A phenylalanine set among the small and aliphatic side chains of a β-sheet marks this binding site on the RCK C-terminal domain of TrkA, a Trk system potassium uptake protein from Escherichia coli O6:H1.

Target sequence: VGVSSLRRGVAEAIEAVAHGDESTSRVVGRVIDEIKLPPGTIIGAVVRGNDVMIANDNLRIEQGDHVIMFLTDKKFITDVERLFQP

Starting minibinder, 69 residues: GLTAEQFKKLIMEAFRKAADEMDEGGFSSEEDLKKFARIALEILLDMLKENGASEKTIKIVEDRIESLQ

Predicted structure:
């Protein structure tokens, strides 16, 4: 395992649940393009009930969505967690 | 079809594998993130086909890959 393993050692795939509503949440009611994600953070997919949606900039986040993300640097995990809390 | 839980596992695995394929300096720019996203979606597409995902789901992923070209 080489140098890519070192980069992989700091990268993380995480899941966050969108809690709250448009007035209390920084993510609920927003399209992905509007959300200020930490550097190097990508939303890849959204799971809504039994539906899986592949992310695009125009996909609107709704309350209860499970947002699947990849962080190129896991030091930003706490920032992401705060972003998805009301 | 696949359950939501099965999709989550495949997506997470696809992200992990895509990170392995990135070049040594590959996460420093927006172009690197686009490349990563494209690689991850291509891996995910293969996994979805192997795991019996619906034609609708496969098409959505195929369309997303095309949009990143």
């Amino acid at each position: 395992v080489g140098v890519s393993s070192l980069r992989r050692g700091v990268a993380e795939a995480i899941e966050a649940v969108a809690h709250g509503d448009e007035s209390t949440s920084r993510v609920v009611g927003r399209v992905i393009d509007e959300i200020k994600l930490p550097p190097g953070t990508i939303i890849g997919a959204v799971v809504r009930g039994n539906d899986v949606m592949i992310a695009n900039d125009n996909l609107r986040i709704e309350q209860g969505d499970h947002v699947i993300m990849f962080l190129t640097d896991k030091k930003f995990i706490t920032d992401v967690e705060r972003l998805f809390q009301p | 079809g696949l359950t939501a839980e099965q999709f989550k596992k495949l997506i997470m695995e696809a992200f992990r594998k895509a990170a392995d394929e990135m070049d040594e300096g590959g996460f420093s720019s927006e172009e690197d993130l686009k490349k990563f996203a494209r690689i991850a979606l291509e891996i995910l597409l293969d996994m979805l086909k192997e795991n019996g995902a619906s034609e609708k789901t496969i098409k959505i992923v195929e369309d997303r890959i095309e949009s990143l070209q």

Every structure and effect described here comes from computational prediction, not measurement.

The binder's first helix lies across target A13, V52, I68 and that phenylalanine, F70. Its second meets target I42 and F70, and its third covers target I54. Each candidate is made from the template, the best design so far, and compared with it.

## Candidate 1: F7L and F15Y

My read on F7L with F15Y is a predicted gain in affinity. Binder L7 keeps the contact with target V52, while Y15 retains only target F70 from a broader patch. The pose shifts, bringing binder A4 to target D51 and V52, and binder M12 to target F70. This reseating may explain the gain, though neither mutation is tested alone. Both enter the template.

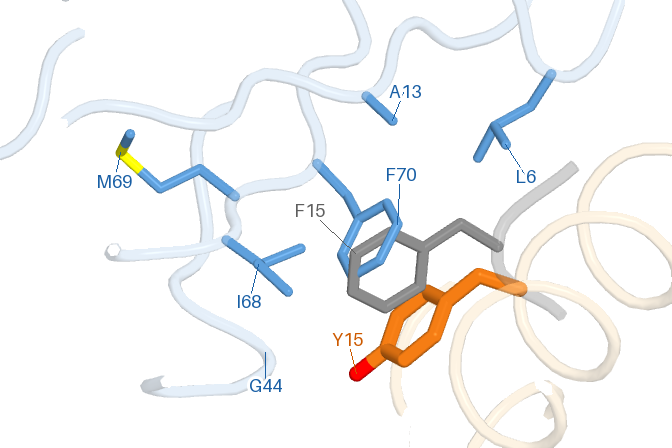
F15Y is shown with the old side chain gray, the new one orange, and target residues including A13, I68 and F70 blue. Dashes in these pictures mark polar contacts in a single prediction; the discussion ignores those that don't recur across predictions.

## Candidate 2: A19D and R64L

A19D and R64L, both in the binding region, are predicted to strongly disfavor binding. In the template, binder A19 makes a backbone hydrogen bond to target R7, and binder R64 bonds to the backbone of target A55. Leucine's side chain cannot replace that bond, but with no reliable pose the cause stays uncertain. The template stands.

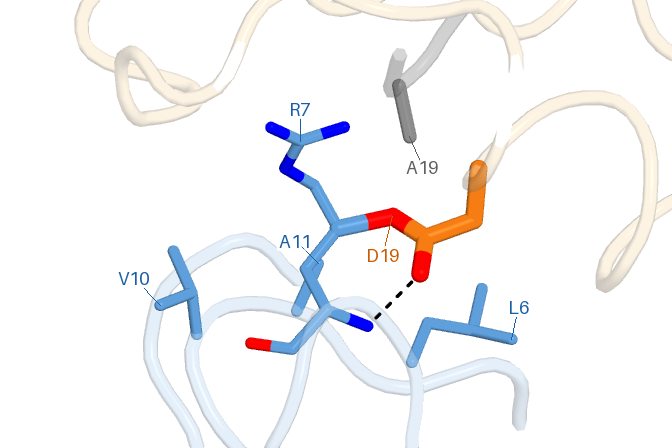
A19D is shown near target L6, R7, V10 and A11.

## Candidate 3: A37F and R64I

Modeled here are A37F and R64I, which appear to impair binding severely. No dependable pose emerges. Binder A37 only grazes target I42, and a phenyl ring may not fit there, while isoleucine at 64 cannot supply arginine's bond to target A55. Neither is kept.

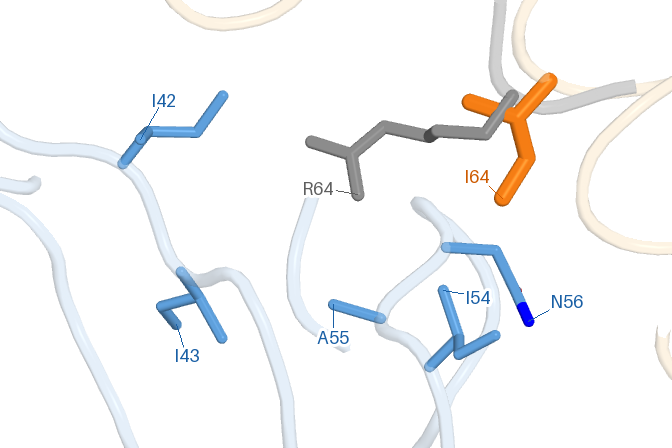
R64I is laid onto the template's pose beside target I54, A55 and N56.

## Candidate 4: F27Y and R64M

F27Y with R64M probably impairs binding greatly, according to the prediction. Binder F27 rests on target V10 and T72 in the template, but the candidate cannot be placed with confidence and is dropped. Methionine is long and flexible like arginine yet lacks its hydrogen-bond donors, again suggesting that polarity matters at binder position 64.

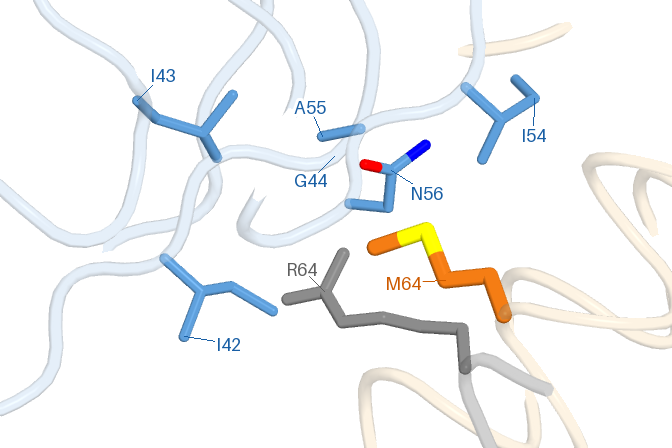
R64M is shown near target I54, A55 and N56.

## Candidate 5: A19E and D20W

I read A19E with D20W as a predicted loss in affinity. Both binder positions give up backbone hydrogen bonds to target R7. In a shifted pose, E19 lies against target A11 and F70, and W20 merely brushes target R8. Trading hydrogen bonds for a carboxylate beside nonpolar groups is plausibly costly, and the template stays.

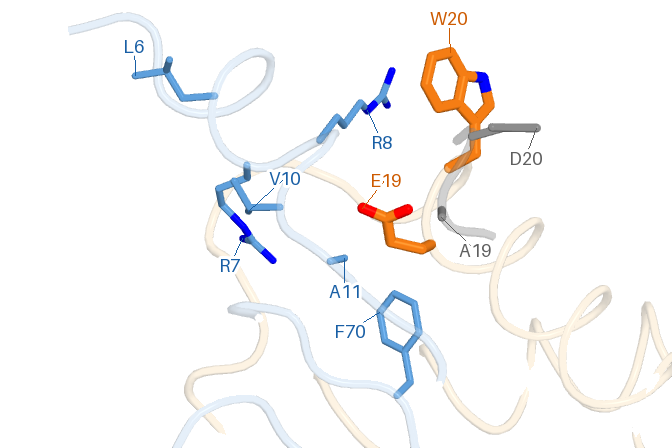
A19E and D20W are shown with target R7, R8, A11 and F70.

## Candidate 6: I60A

I60A, within the binding region, is computed to favor binding. The smaller side chain on helix 3 still touches target I54. Binder I11 moves from target A45 to I54, binder F36 gains target T72, and binder A4 leaves target V52. Less bulk may let the helices settle better against the sheet. I60A joins the template.

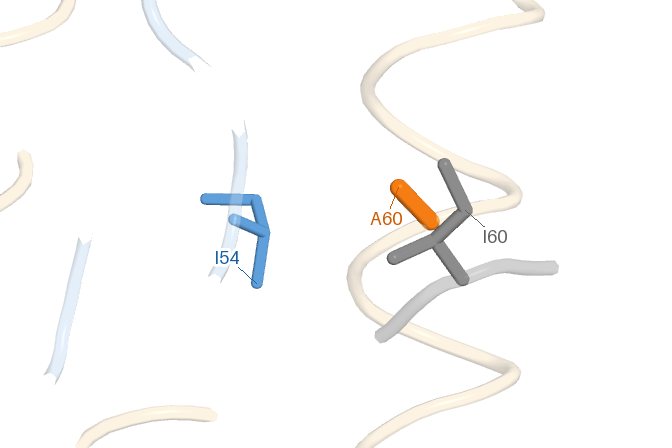
I60A is shown beside target I54.

## Candidate 7: M12L and M22Y

The modeled pair is M12L and M22Y, and it appears to impair binding. Binder M12 spans target A13 and F70, whereas the shorter, branched leucine reaches only F70. Binder Y22 loses the backbone hydrogen bond to target R7 and finds no lasting partner. Either loss could be responsible, and both mutations are discarded.

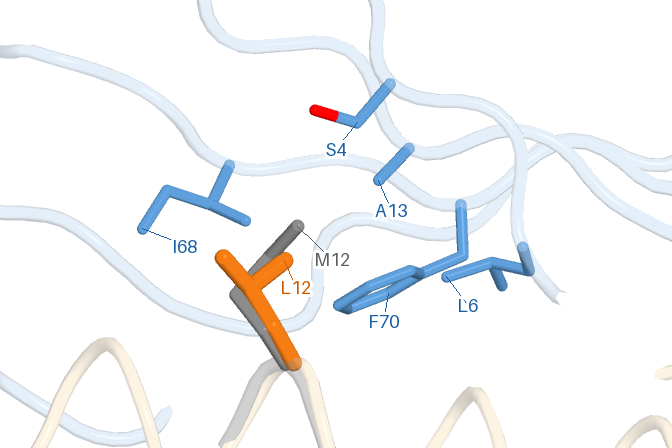
M12L is shown near target A13, I68 and F70.

## Candidate 8: L7V and M22L

L7V with M22L probably makes no difference to predicted binding. Binder V7 still meets target V52, and binder L22 preserves the backbone bond to target R7 while adding contact with target V10. These conservative swaps seem to do the same jobs, and the template is unchanged.

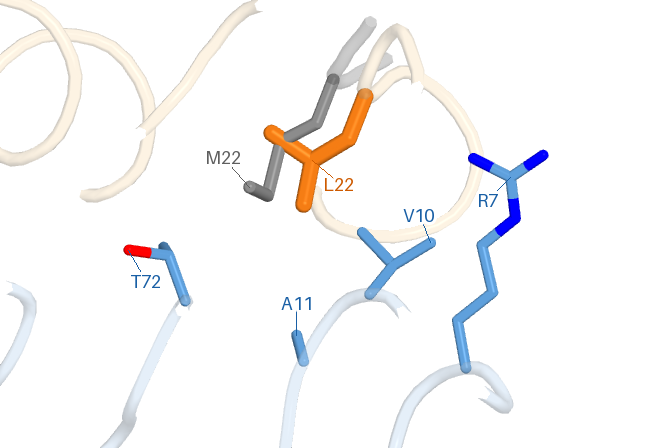
M22L is shown near target R7 and V10.

## Candidate 9: M12F and R64E

My read on M12F with R64E is a loss in predicted affinity. As the pose shifts, binder F12 keeps target A13 and exchanges F70 for S4 and I68. Binder E64 touches target I54 and N56, but the bond to A55 and the salt bridge that R64 now makes with target D57 are gone. Charge reversal is a plausible cause, though not isolated. The template stands.

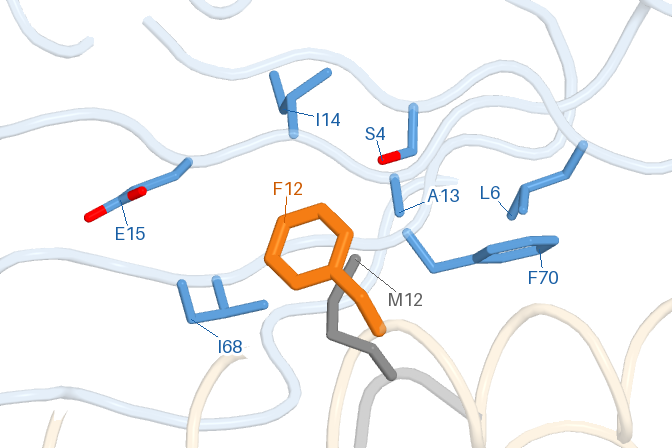
M12F is shown with target S4, A13, I68 and F70.

## Candidate 10: L44R

L44R, at the margin of the binding region, is predicted to disfavor binding sharply. Binder L44 only skims target I54, so that contact hardly explains why no credible pose remains. A charge here may disrupt the packing of the binder's own helices. Leucine stays.

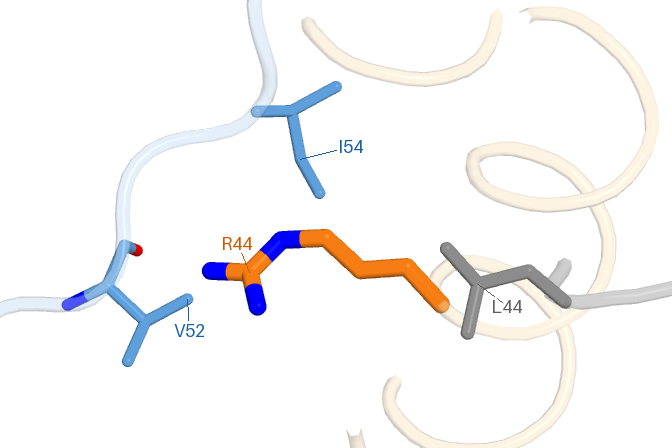
L44R is laid onto the template's pose near target V52 and I54.

## Candidate 11: Y15L and R16L

This case models Y15L and R16L, which appear to weaken binding greatly. In the template, binder Y15 leans on target F70 and binder R16 on target L6. The candidate has no trustworthy pose and is set aside. Losing the aromatic pairing may matter, as may losing arginine's reach and charge.

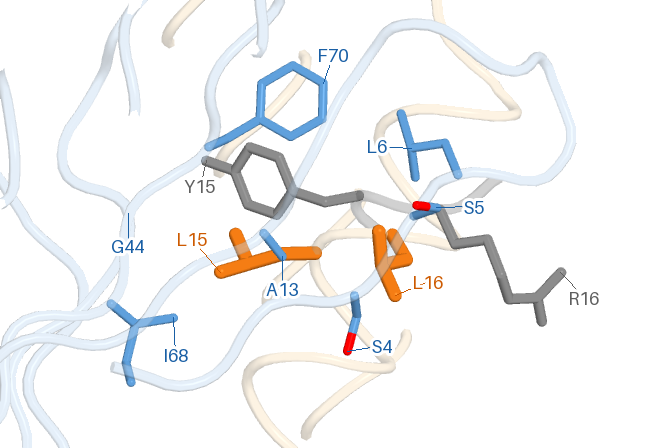
Y15L and R16L are shown near target L6, I68 and F70.

## Candidate 12: M12Y and E24V

M12Y with E24V probably improves binding, as modeled. Binder Y12 covers target A13, I68 and F70 and hydrogen-bonds to target E15, so tyrosine seems suited to a nonpolar patch with a polar rim. Binder V24 trades a salt bridge with target R7 for contact with target A11. Binder D23 takes over that bridge, while M22 loses its backbone bond to the same arginine. Both mutations enter the template, their separate contributions unknown.

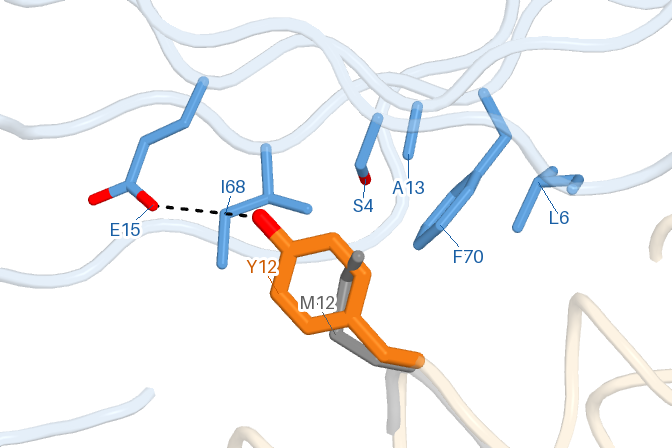
M12Y is shown with target A13, E15, I68 and F70.

## Candidate 13: E31A

For E31A, I read no real difference in predicted affinity. Neither side chain at this helix 2 position holds a contact with the target, which likely explains the tolerance. The template keeps E31.

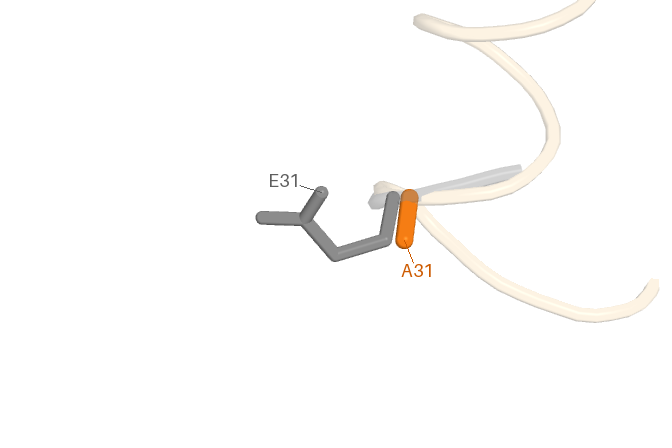
E31A is shown with no target residue close enough to draw.

## Candidate 14: L33H

L33H, inside the binding region, is computed to disfavor binding heavily. Binder L33 nestles against target G40, T41 and I42. Histidine keeps only G40 of these and hydrogen-bonds to target T72, while the salt bridges to target R7 and D57 disappear. The new bond apparently cannot repay those losses, so leucine remains.

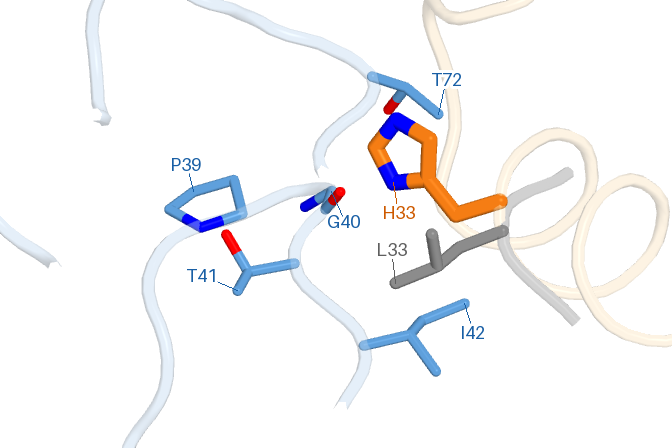
L33H is shown with target G40, T41, I42 and T72.

## Candidate 15: F36Y

Modeling F36Y appears to leave binding unaffected. Binder Y36 keeps target T72 but loses F70, while binder F27 gains a backbone hydrogen bond to T72. The changes may offset each other, and the mutation is not adopted.

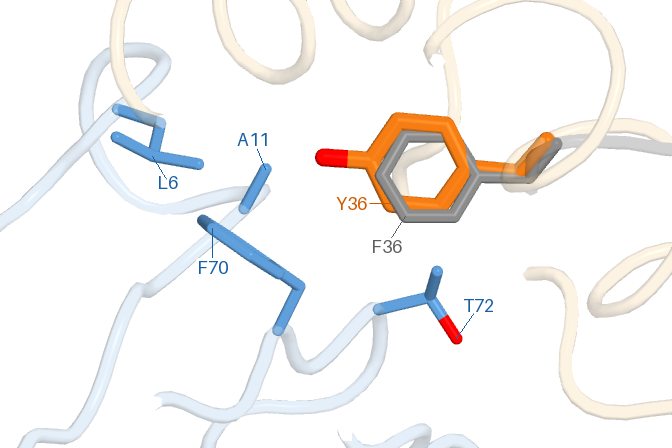
F36Y is shown near target F70 and T72.

## Candidate 16: L44V

L44V probably impairs binding, by this prediction. Valine loses the light touch on target I54, and binder Y12 slips off target F70. Since both valine and arginine fare worse here, leucine may help hold the binder's helices in place. It is retained.

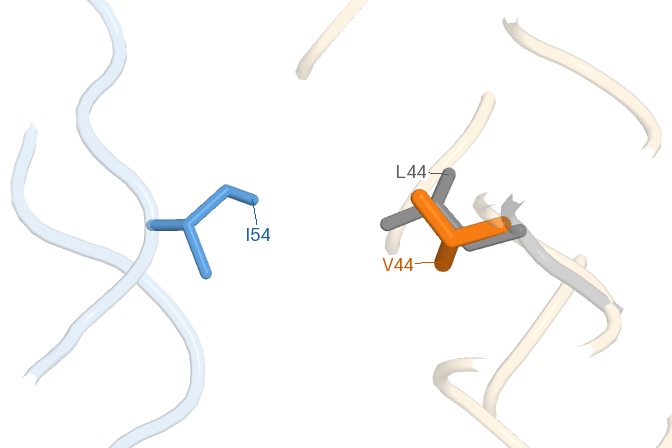
L44V is shown near target I54.

## Candidate 17: L7K and F27I

My read on L7K with F27I is no real change in predicted affinity. Binder K7 still contacts target V52, presumably through its aliphatic stem, and binder I27 still contacts target T72. Neither contact seems to demand a particular shape, and the template stays.

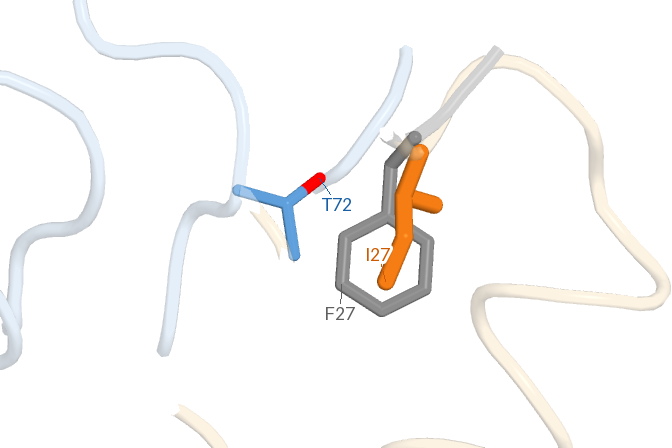
F27I is shown beside target T72.

## The resulting design

The best design is candidate 12, carrying F7L, M12Y, F15Y, E24V and I60A. It is predicted to bind far better than the start, with a confidently modeled interface.

Final sequence: GLTAEQLKKLIYEAYRKAADEMDVGGFSSEEDLKKFARIALEILLDMLKENGASEKTIKAVEDRIESLQ

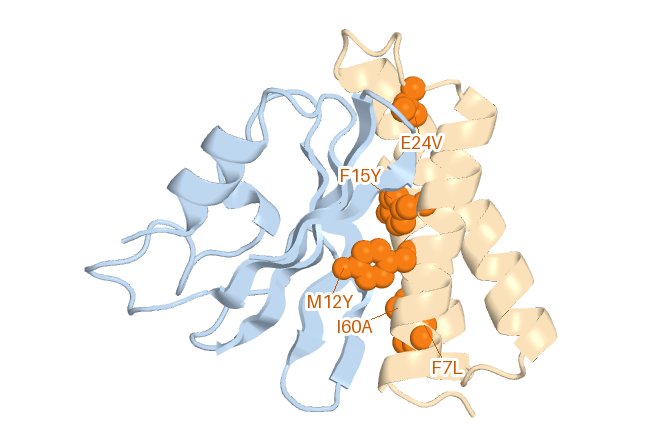
The final complex is shown with the target pale blue, the binder pale orange, and side chains that differ from the start as orange spheres.

The predictions favor aromatic side chains around target F70: tyrosines at binder positions 12 and 15, the former also reaching target E15, and phenylalanine or tyrosine at 36. They favor leucine at 33 against target G40 to I42, leucine at 44, and a small alanine at 60 over target I54. Polar contacts flank this core. Binder D20 and D23 pair with target R7, near binder V24 on target A11, and binder R64 engages target A55 and D57. Binder positions 7, 27 and 31 appear more permissive.

The predictions argue against histidine at 33 and against charging or shortening the leucine at 44. They also caution against replacing binder R64, exchanging Y15 and R16 for leucines, or making position 19 acidic, although those warnings rest on paired mutations.